The target is an EthD domain-containing protein from Actinomycetes.

Target sequence: MTVKVVGLYGQPADPAGWERRYAEDHLPLAAAIPGLRAQRAAKVHGTADGSESPFYLVGELVFDDVDAVQAGMSSPEGQAAATNFAELAPPGSLLLVVEETFDRTF

Starting antibody Fv, numbered sequentially along each chain (H: marks heavy, L: marks light, and target residues have no prefix): VH: QVHLQQSGAELLRPGTSVKMSCKASGYTITDYYMGWTKQRPGHGLEWIGDIFLLYGLINYNEKFKGKATLTADKSSSTAYMQFSSLTSEDSAIYYCARSLTKTLERPAFAYWGQGTSVTVSS VL: DIILTQDELSNPVTSGESVSISCRSSKSLQNWFFFNELNWFLQRPGQSPQLLIYLATKRFSGVSDRFSGSGSGTDFTLEISRVKAEDVGVYYCQQALGSPLTFGGGTKLEIK

Here is the predicted structure of the unmutated complex.
């Protein structure tokens, strides 16, 4: 079962500056994680009711399964990426580990 | 220059309540957990709970649910803890402490206030 | 609750020597990413606790390199090299994996 590490990034005080650090520092560190199948990032456009989102960006790291996540995250590269997340993250950010239970393409 | 300044010592009677404060400076109080810890003489440290003001997220040690009430005020940069129905077992030093990071993971408390001494007389 | 057990030091330590302080957990403290959610604090006499080590091995800003943390899973050690008078106090480990957050009972360091 595909497993993802999902980064929910809170609202940065300086979005443009934050995006540069994310792109220049974090993305390369995360890309080096062993066993990574895909790396995605999506900017949040808003919430369904039009209110301001607590999150600015959603990052995804895709792995083959739970064991691949644990092997990747226990590596020096995974540790460096997680450390950079904690340094970079705006207030209220969170890391999730999620398992895909359903996938359909149209 | 993160600094946490706690309110002064309290001498109280059993059955009353107390509200102690923790004034934060050098950072934005909404962006970090503020936690509260109890220390009785000869006893170790006991986590009471914490608050992440940005989201209004409050976590309590089940032992202190109904006993402790955590609040915070952004405009005054002050966190509060209220204890109700005081007994002699509530005589302790109470610390506030700010988390190390801005994330929602379980916190490591990096910056501590000086403590508030509470004495409940019989 | 996750229980943290700290042993007592049998004797006061001679200034300039090294000391190891142990902490054992009733449950593994590794999170999903194999970080160990174990912190170390020093409380000097009459003072507030101060953070020394977080995530088992990382020194907090301004903490002397004489302090080092090690261990994983359930067994953790704080090592203090070249012990000084300013190191006197009680050392607490604290876990941040589970709720409630819990502390060890403390290990008192005295210098003879």
């Amino acid at each position: 079962m595909t497993v993802k590490v999902v980064g929910l990034y809170g609202q940065p005080a300086d979005p443009a500056g934050w995006e540069r650090r994310y792109a220049e520092d974090h993305l390369p560190l995360a890309a080096a994680i062993p066993g990574l199948r895909a790396q995605r990032a999506a900017k949040v456009h808003g919430t369904a009711d039009g209110s301001e989102s607590p999150f600015y960006l959603v990052g995804e790291l895709v792995f083959d399964d739970v064991d691949a996540v644990q092997a990747g995250m226990s590596s020096p590269e995974g540790q460096a990426a997680a450390t950079n997340f904690a340094e970079l993250a705006p207030p209220g950010s969170l890391l999730l580990v999620v398992e895909e239970t359903f996938d359909r393409t149209f | 220059q993160v600094h946490l300044q706690q309110s002064g010592a309290e001498l109280l009677r059993p059955g009353t309540s107390v509200k102690m404060s923790c004034k934060a400076s050098g950072y934005t109080i909404t962006d970090y957990y503020m936690g509260w810890t109890k220390q009785r003489p000869g006893h170790g440290l006991e986590w009471i709970g914490d608050i992440f003001l940005l989201y209004g997220l409050i976590n309590y040690n089940e032992k202190f649910k109904g006993k402790a009430t955590l609040t915070a005020d952004k405009s005054s940069s002050t966190a509060y803890m209220q204890f109700s129905s005081l007994t002699s077992e509530d005589s302790a030093i109470y610390y506030c402490a700010r988390s190390l990071t801005k994330t929602l993971e379980r916190p490591a408390f990096a910056y501590w206030g000086q403590g508030t001494s509470v004495t409940v007389s019989s | 609750d996750i229980i943290l057990t700290q042993d007592e030091l049998s004797n006061p330590v001679t200034s300039g020597e090294s000391v190891s302080i142990s902490c054992r957990s009733s449950k593994s403290l590794q999170n999903w990413f194999f970080f160990n959610e174990l912190n170390w604090f020093l409380q000097r006499p009459g003072q507030s606790p101060q953070l020394l080590i977080y995530l088992a091995t990382k020194r907090f800003s301004g903490v002397s390199d004489r302090f080092s943390g090690s261990g994983s899973g359930t067994d953790f050690t704080l090592e203090i090299s070249r012990v000084k008078a300013e190191d006197v106090g009680v050392y607490y480990c604290q876990q941040a994996l589970g709720s409630p957050l819990t502390f060890g009972g403390g290990t008192k360091l005295e210098i003879k």

All structures and outcomes here are computed predictions, not laboratory measurements.

The first mutant has methionine in place of H:Phe52 and lysine in place of H:Leu104. Both original residues rest against Gly92, and H:Leu104 shares a backbone hydrogen bond with Ser93. The pair is predicted to be severely damaging relative to the starting design, which serves as the reference. No reliable bound structure emerges, though a charge may be unwelcome where leucine lay against the target.

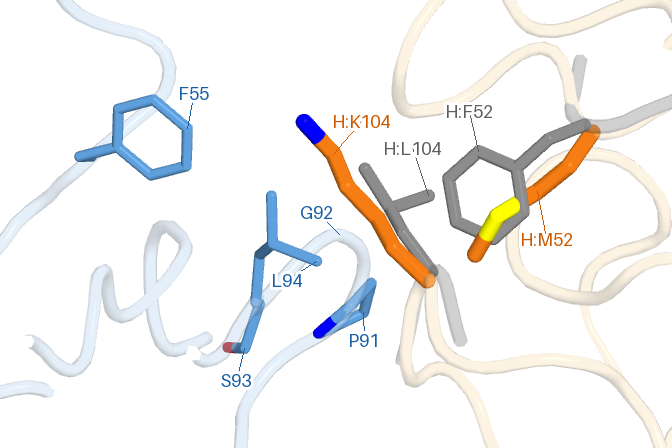
Lysine at H:104 and methionine at H:52, overlaid on the reference pose near Gly92 and Ser93, with old side chains gray, new ones orange and target residues blue. Only one of the repeated predictions is pictured each time, with dashes for its possible hydrogen bonds; the text counts only contacts that most of the models share.

Next comes phenylalanine in place of H:Tyr55, with asparagine in place of L:Phe34. The tyrosine touches Pro54 and Gly92 and hydrogen-bonds to the Gly92 backbone, while L:Phe34 meets Gln70 and Ser74. This mutant is inferior by the score. H:Phe55 keeps the packing but loses the bond, and L:Asn34 reaches only Gln70. The missing hydroxyl is a plausible cause, although the two substitutions cannot be separated.

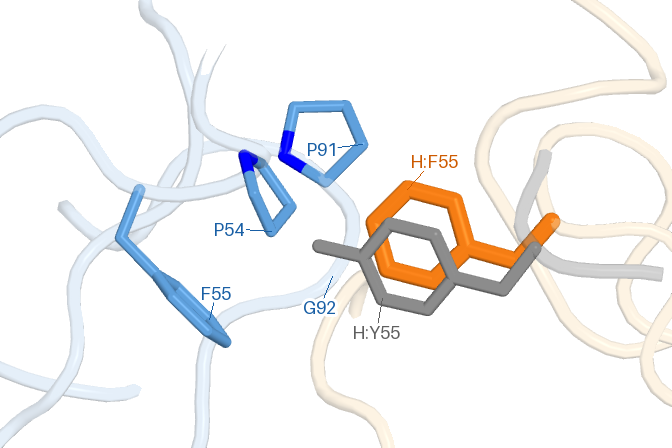
Phenylalanine in place of H:Tyr55, beside Pro54 and Gly92.

Phenylalanine in place of H:Tyr55, the partner of Pro54 and Gly92, is now paired with histidine in place of L:Phe34, which lies on Gln70 and Ser74. The mutant is predicted to bind far more weakly, and its placement is uncertain. It differs from the previous mutant only at L:34, so histidine appears less suitable there than asparagine.

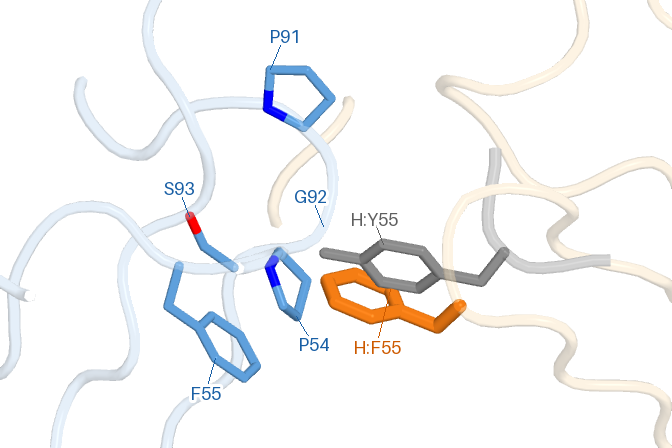
Phenylalanine at H:55, with Pro54, Gly92 and Ser93.

Another mutant puts phenylalanine in place of H:Lys102 and threonine in place of L:Phe35. The lysine lies along Pro90 and Pro91 and bonds to Gly92, backbone to backbone; L:Phe35 contacts Gln79 and Ala82. The result is far inferior by the score, with no dependable pose. A rigid ring may fit poorly beside the prolines, or threonine may cover too little of the target's helix.

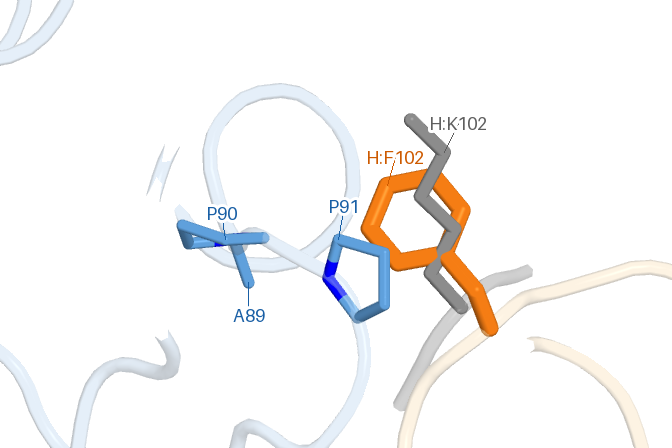
Phenylalanine in place of H:Lys102, near Ala89, Pro90 and Pro91.

Glutamate in place of H:Leu104 comes with tyrosine in place of L:Trp32. The leucine engages Gly92 and Ser93, and the tryptophan covers Val66 and Val97. Predicted binding is much weaker, and the complex cannot be modelled with confidence. Both charges have now fared badly at H:104, suggesting a preference for leucine, though neither is tested alone.

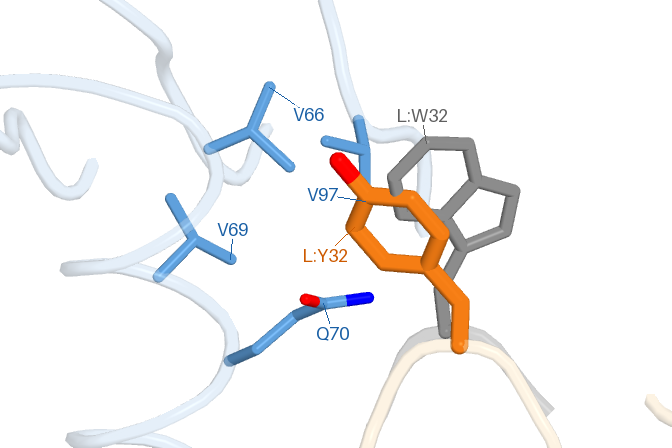
Tyrosine in place of L:Trp32, near Val66 and Val97.

The next mutant has glycine in place of L:Phe34, which contacts Gln70 and Ser74, and alanine in place of L:Glu37, which has no lasting target contact. The pair is predicted to be advantageous and enters the reference. L:Gly34 only grazes Ser74, H:Lys102 loses Pro90, and H:Thr103 loses Ser93, so contacts do not explain the gain. Glycine's flexibility or the removal of a charge might help the light-chain loop settle.

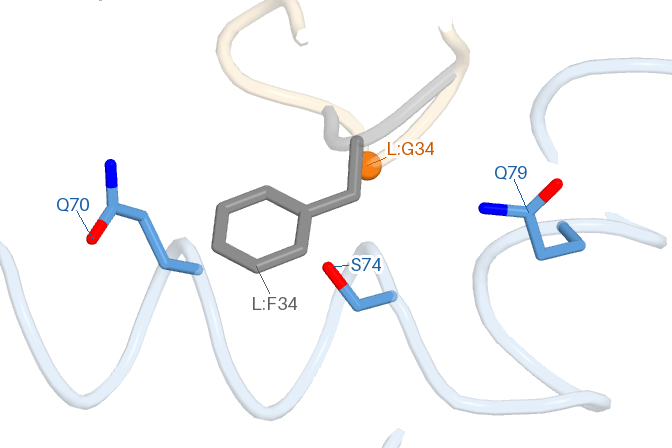
Glycine in place of L:Phe34, with Gln70, Ser74 and Gln79.

Phenylalanine in place of H:Asp31 accompanies tyrosine in place of L:Phe33. The aspartate touches Pro91, while L:Phe33 sits among Val5, Met73, Leu95 and Val97. By the score, this mutant is greatly inferior. Its pose is unresolved, but burying a hydroxyl among those nonpolar side chains could be costly.

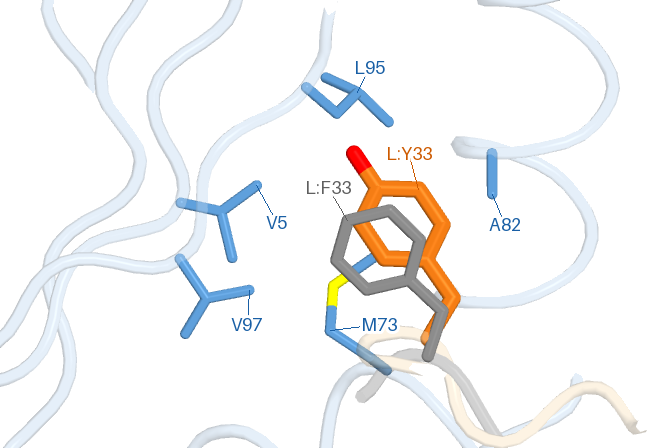
Tyrosine at L:33, overlaid on the reference pose among Val5, Met73, Leu95 and Val97.

Glutamate then goes in place of H:Thr103, which leans on Phe85, and serine in place of L:Phe33, in its hydrophobic patch. The combination is predicted to be highly damaging and yields no trustworthy pose. Serine is probably too small and polar for the patch, and glutamate may be a poor neighbor for Phe85.

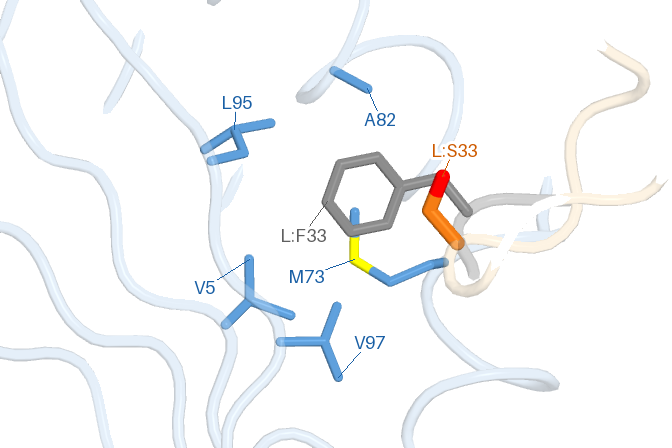
Serine at L:33, superimposed on the reference pose near Val5, Met73 and Val97.

The following mutant carries isoleucine in place of H:Phe52 and valine in place of H:Lys102. Both old residues contact Pro91 and Gly92, the lysine holding Gly92 through its backbone. It is predicted to bind much more weakly. H:Ile52 makes no stable contact, and H:Val102 meets Ser93 and lacks the Gly92 bond. H:Leu54 moves from Pro91 to Gly92, H:Tyr55 moves from Pro54 to Phe55, and H:Leu104 leaves Gly92. The heavy chain seems to slip, perhaps because these β-branched side chains fit poorly.

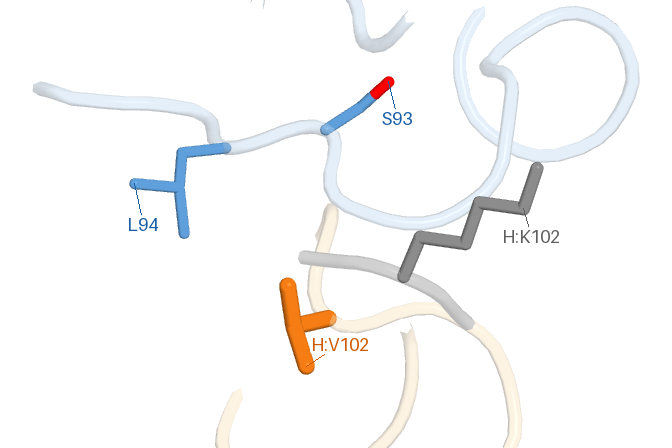
Valine in place of H:Lys102 near Ser93 and Leu94, with the reference binder laid onto the mutant's pose.

Glutamine in place of H:Lys102 is combined with leucine in place of L:Trp32. The lysine engages Pro91 and Gly92, and the tryptophan spans Val66 and Val97. This mutant is superior by the score and becomes the reference. H:Gln102 preserves the Pro91 contact and the backbone bond, while L:Leu32 retains only Val97. Glutamine may offer lysine's slender reach without its charge, but the gain could equally come from leucine.

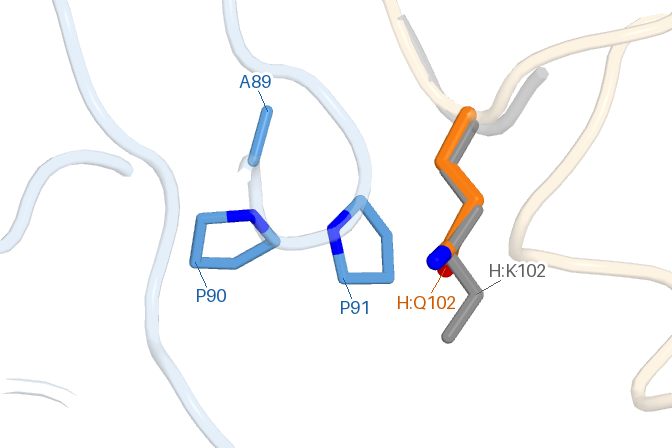
Glutamine in place of H:Lys102, beside Ala89, Pro90 and Pro91.

Next are leucine in place of H:Ile29 and tryptophan in place of H:Tyr33, where neither old residue consistently touches the target. The mutant is predicted to bind more tightly, and both substitutions join the reference. The new residues make no steady contact either, so any benefit is presumably indirect, perhaps through support of the binding loops.

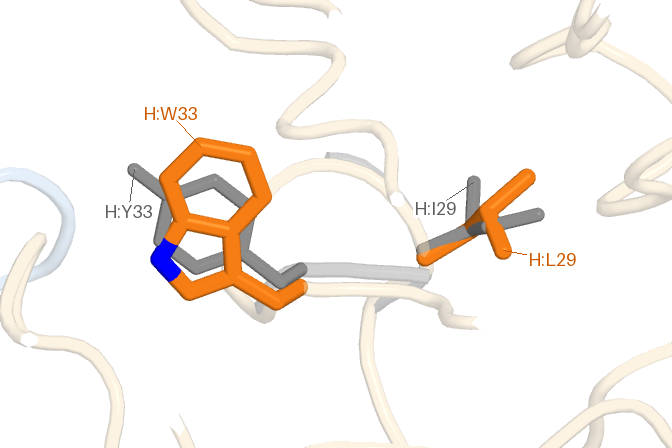
Leucine at H:29 and tryptophan at H:33, with no target residue near enough to draw.

Glutamine in place of L:Leu32, which touches Val97, is tried with leucine in place of L:Phe33, which now contacts Val5, Val69, Met73, Leu95 and Val97. The pair is predicted to be damaging. L:Gln32 keeps Val97, but L:Leu33 misses Val69 and Leu95. Leucine likely underfills the patch, and new contacts elsewhere, including a hydrogen bond from L:Lys58 to Gln79, apparently do not compensate.

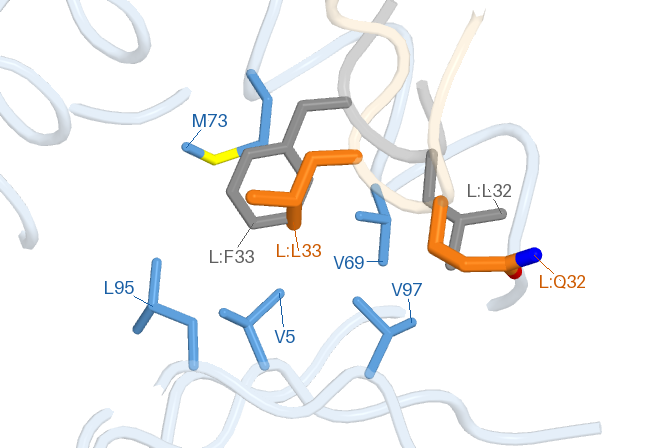
Glutamine at L:32 and leucine at L:33, with Val69, Met73, Leu95 and Val97.

Isoleucine is put in place of both H:Leu54, which rests on Pro91, and H:Leu104, which engages Gly92 and Ser93. The mutant is far inferior by the score. Those contacts all persist, H:Ile104 and H:Glu105 add Leu94, and H:Thr103 adds Ser93, leaving the drop unexplained. Branching close to the backbone might strain either loop.

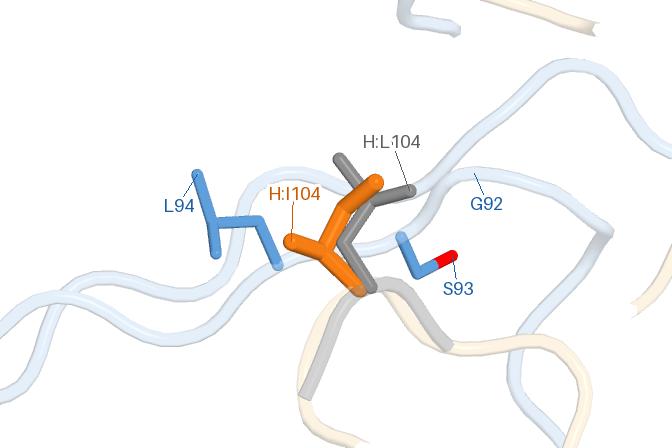
Isoleucine in place of H:Leu104, alongside Gly92, Ser93 and Leu94.

Tryptophan in place of H:Gln102 comes with asparagine in place of H:Thr103. The glutamine meets Pro91 and Gly92, and the threonine meets Phe85. Much weaker binding is predicted. H:Trp102 keeps the old contacts and adds Glu87, Ala89 and Pro90, with a hydrogen bond to the Ala89 backbone. However, H:Asn103 merely brushes the target, L:Phe33 loses Val69, and L:Phe35 loses Met73. Looser packing on Phe85, or displacement by the bulky ring, may outweigh the additions.

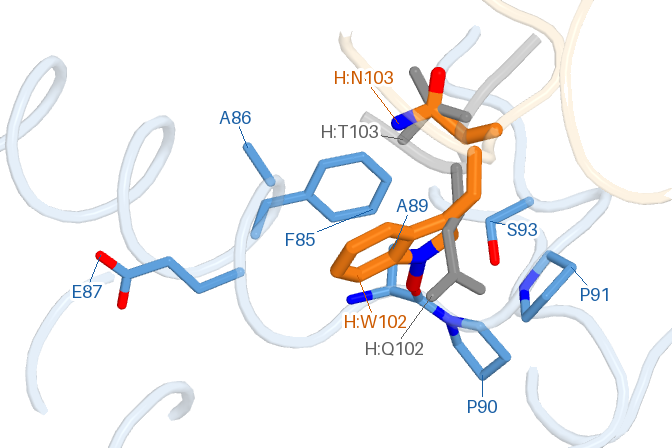
Tryptophan at H:102 and asparagine at H:103, near Phe85, Glu87, Ala89 and Pro91.

Another mutant has lysine in place of H:Asp31, a neighbor of Pro91, and histidine in place of L:Lys58, which skims Gln79 and Thr83. It is markedly inferior by the score. H:Lys31 still touches Pro91, L:His58 has no steady contact, and L:Phe33 loses Val69, while H:Gln102 and H:Thr103 gain contacts. These modest shifts hardly account for so large a fall; altered charge may contribute.

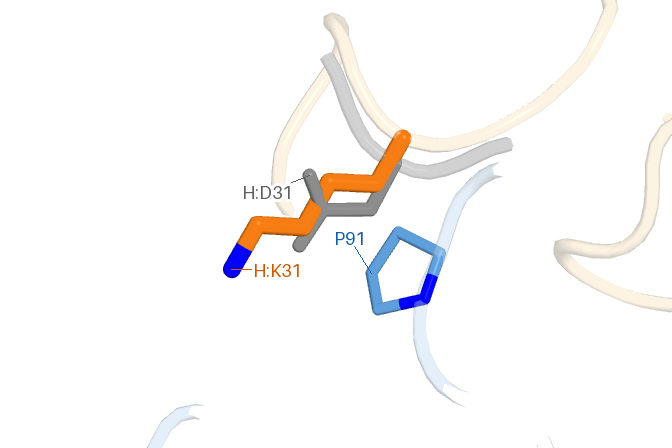
Lysine in place of H:Asp31, next to Pro91.

Tryptophan in place of L:Phe33, the occupant of the hydrophobic patch, is paired with leucine in place of L:Lys58, at the fringe of Gln79 and Thr83. The prediction is that this is severely damaging. L:Trp33 reaches the same residues except Val69, L:Leu58 stays clear of the target, and L:Phe35 loses Met73. The larger ring may sit awkwardly in a space suited to phenylalanine.

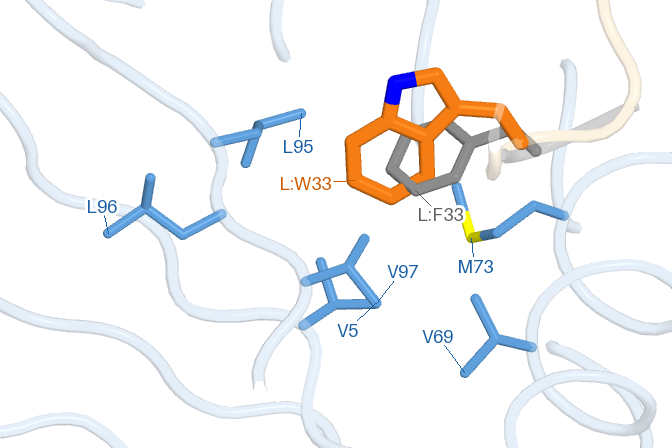
Tryptophan in place of L:Phe33, with Val5, Val69, Met73, Leu95 and Val97.

Threonine goes in place of both H:Leu104, on Gly92 and Ser93, and L:Phe33, in the patch around Met73. This mutant is predicted to bind far more weakly. H:Thr104 keeps the leucine's contacts, whereas L:Thr33 retains only Met73. The vacated patch is the likelier cause, though neither substitution is isolated.

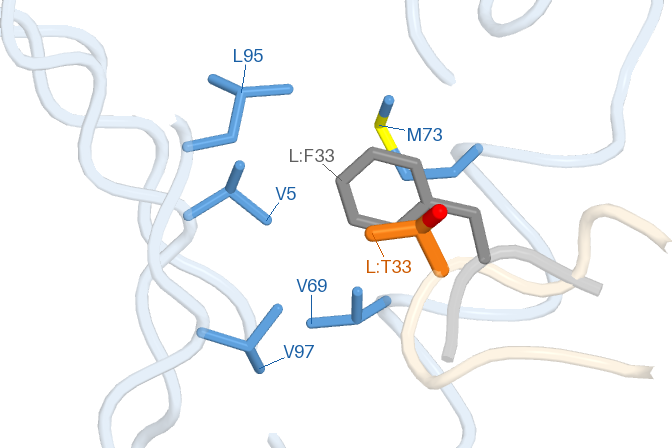
Threonine in place of L:Phe33, with Val5, Met73, Leu95 and Val97.

The best design overall is the reference carrying H:Leu29, H:Trp33, H:Gln102, L:Leu32, L:Gly34 and L:Ala37. It is far superior to the start by the score, and its interface is predicted with confidence.

Final sequences: VH: QVHLQQSGAELLRPGTSVKMSCKASGYTLTDYWMGWTKQRPGHGLEWIGDIFLLYGLINYNEKFKGKATLTADKSSSTAYMQFSSLTSEDSAIYYCARSLTQTLERPAFAYWGQGTSVTVSS VL: DIILTQDELSNPVTSGESVSISCRSSKSLQNLFGFNALNWFLQRPGQSPQLLIYLATKRFSGVSDRFSGSGSGTDFTLEISRVKAEDVGVYYCQQALGSPLTFGGGTKLEIK

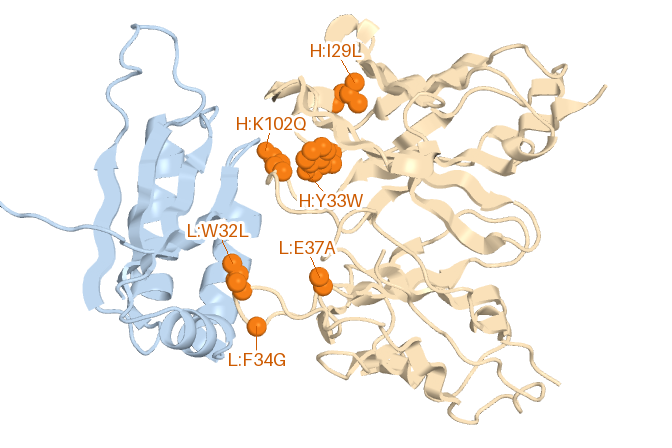
The whole final complex, with the target pale blue, the binder pale orange and side chains that differ from the start as orange spheres.

The predictions favor a binder that holds two areas of this target. Along Pro91 to Ser93, they favor backbone hydrogen bonds from H:102 and H:104, with a slender side chain such as glutamine at the former and leucine at the latter. Around these, H:Asp31 and H:Leu54 meet Pro91, H:Phe52 covers Gly92, H:Tyr55 offers its hydroxyl to the Gly92 backbone, and H:Thr103 rests on Phe85.

At the hydrophobic patch of Val5, Val69, Met73, Leu95 and Val97, they favor phenylalanine at L:33, flanked by leucine at L:32 and glycine at L:34, with L:Phe35 against Met73, Gln79 and Ala82.

They disfavor smaller, larger or more polar residues at L:33, charged or β-branched ones at H:104, and aromatic rings or valine at H:102. Extra contacts alone are a poor guide to predicted binding. Because every mutant carries paired substitutions, each preference at a single position remains an inference.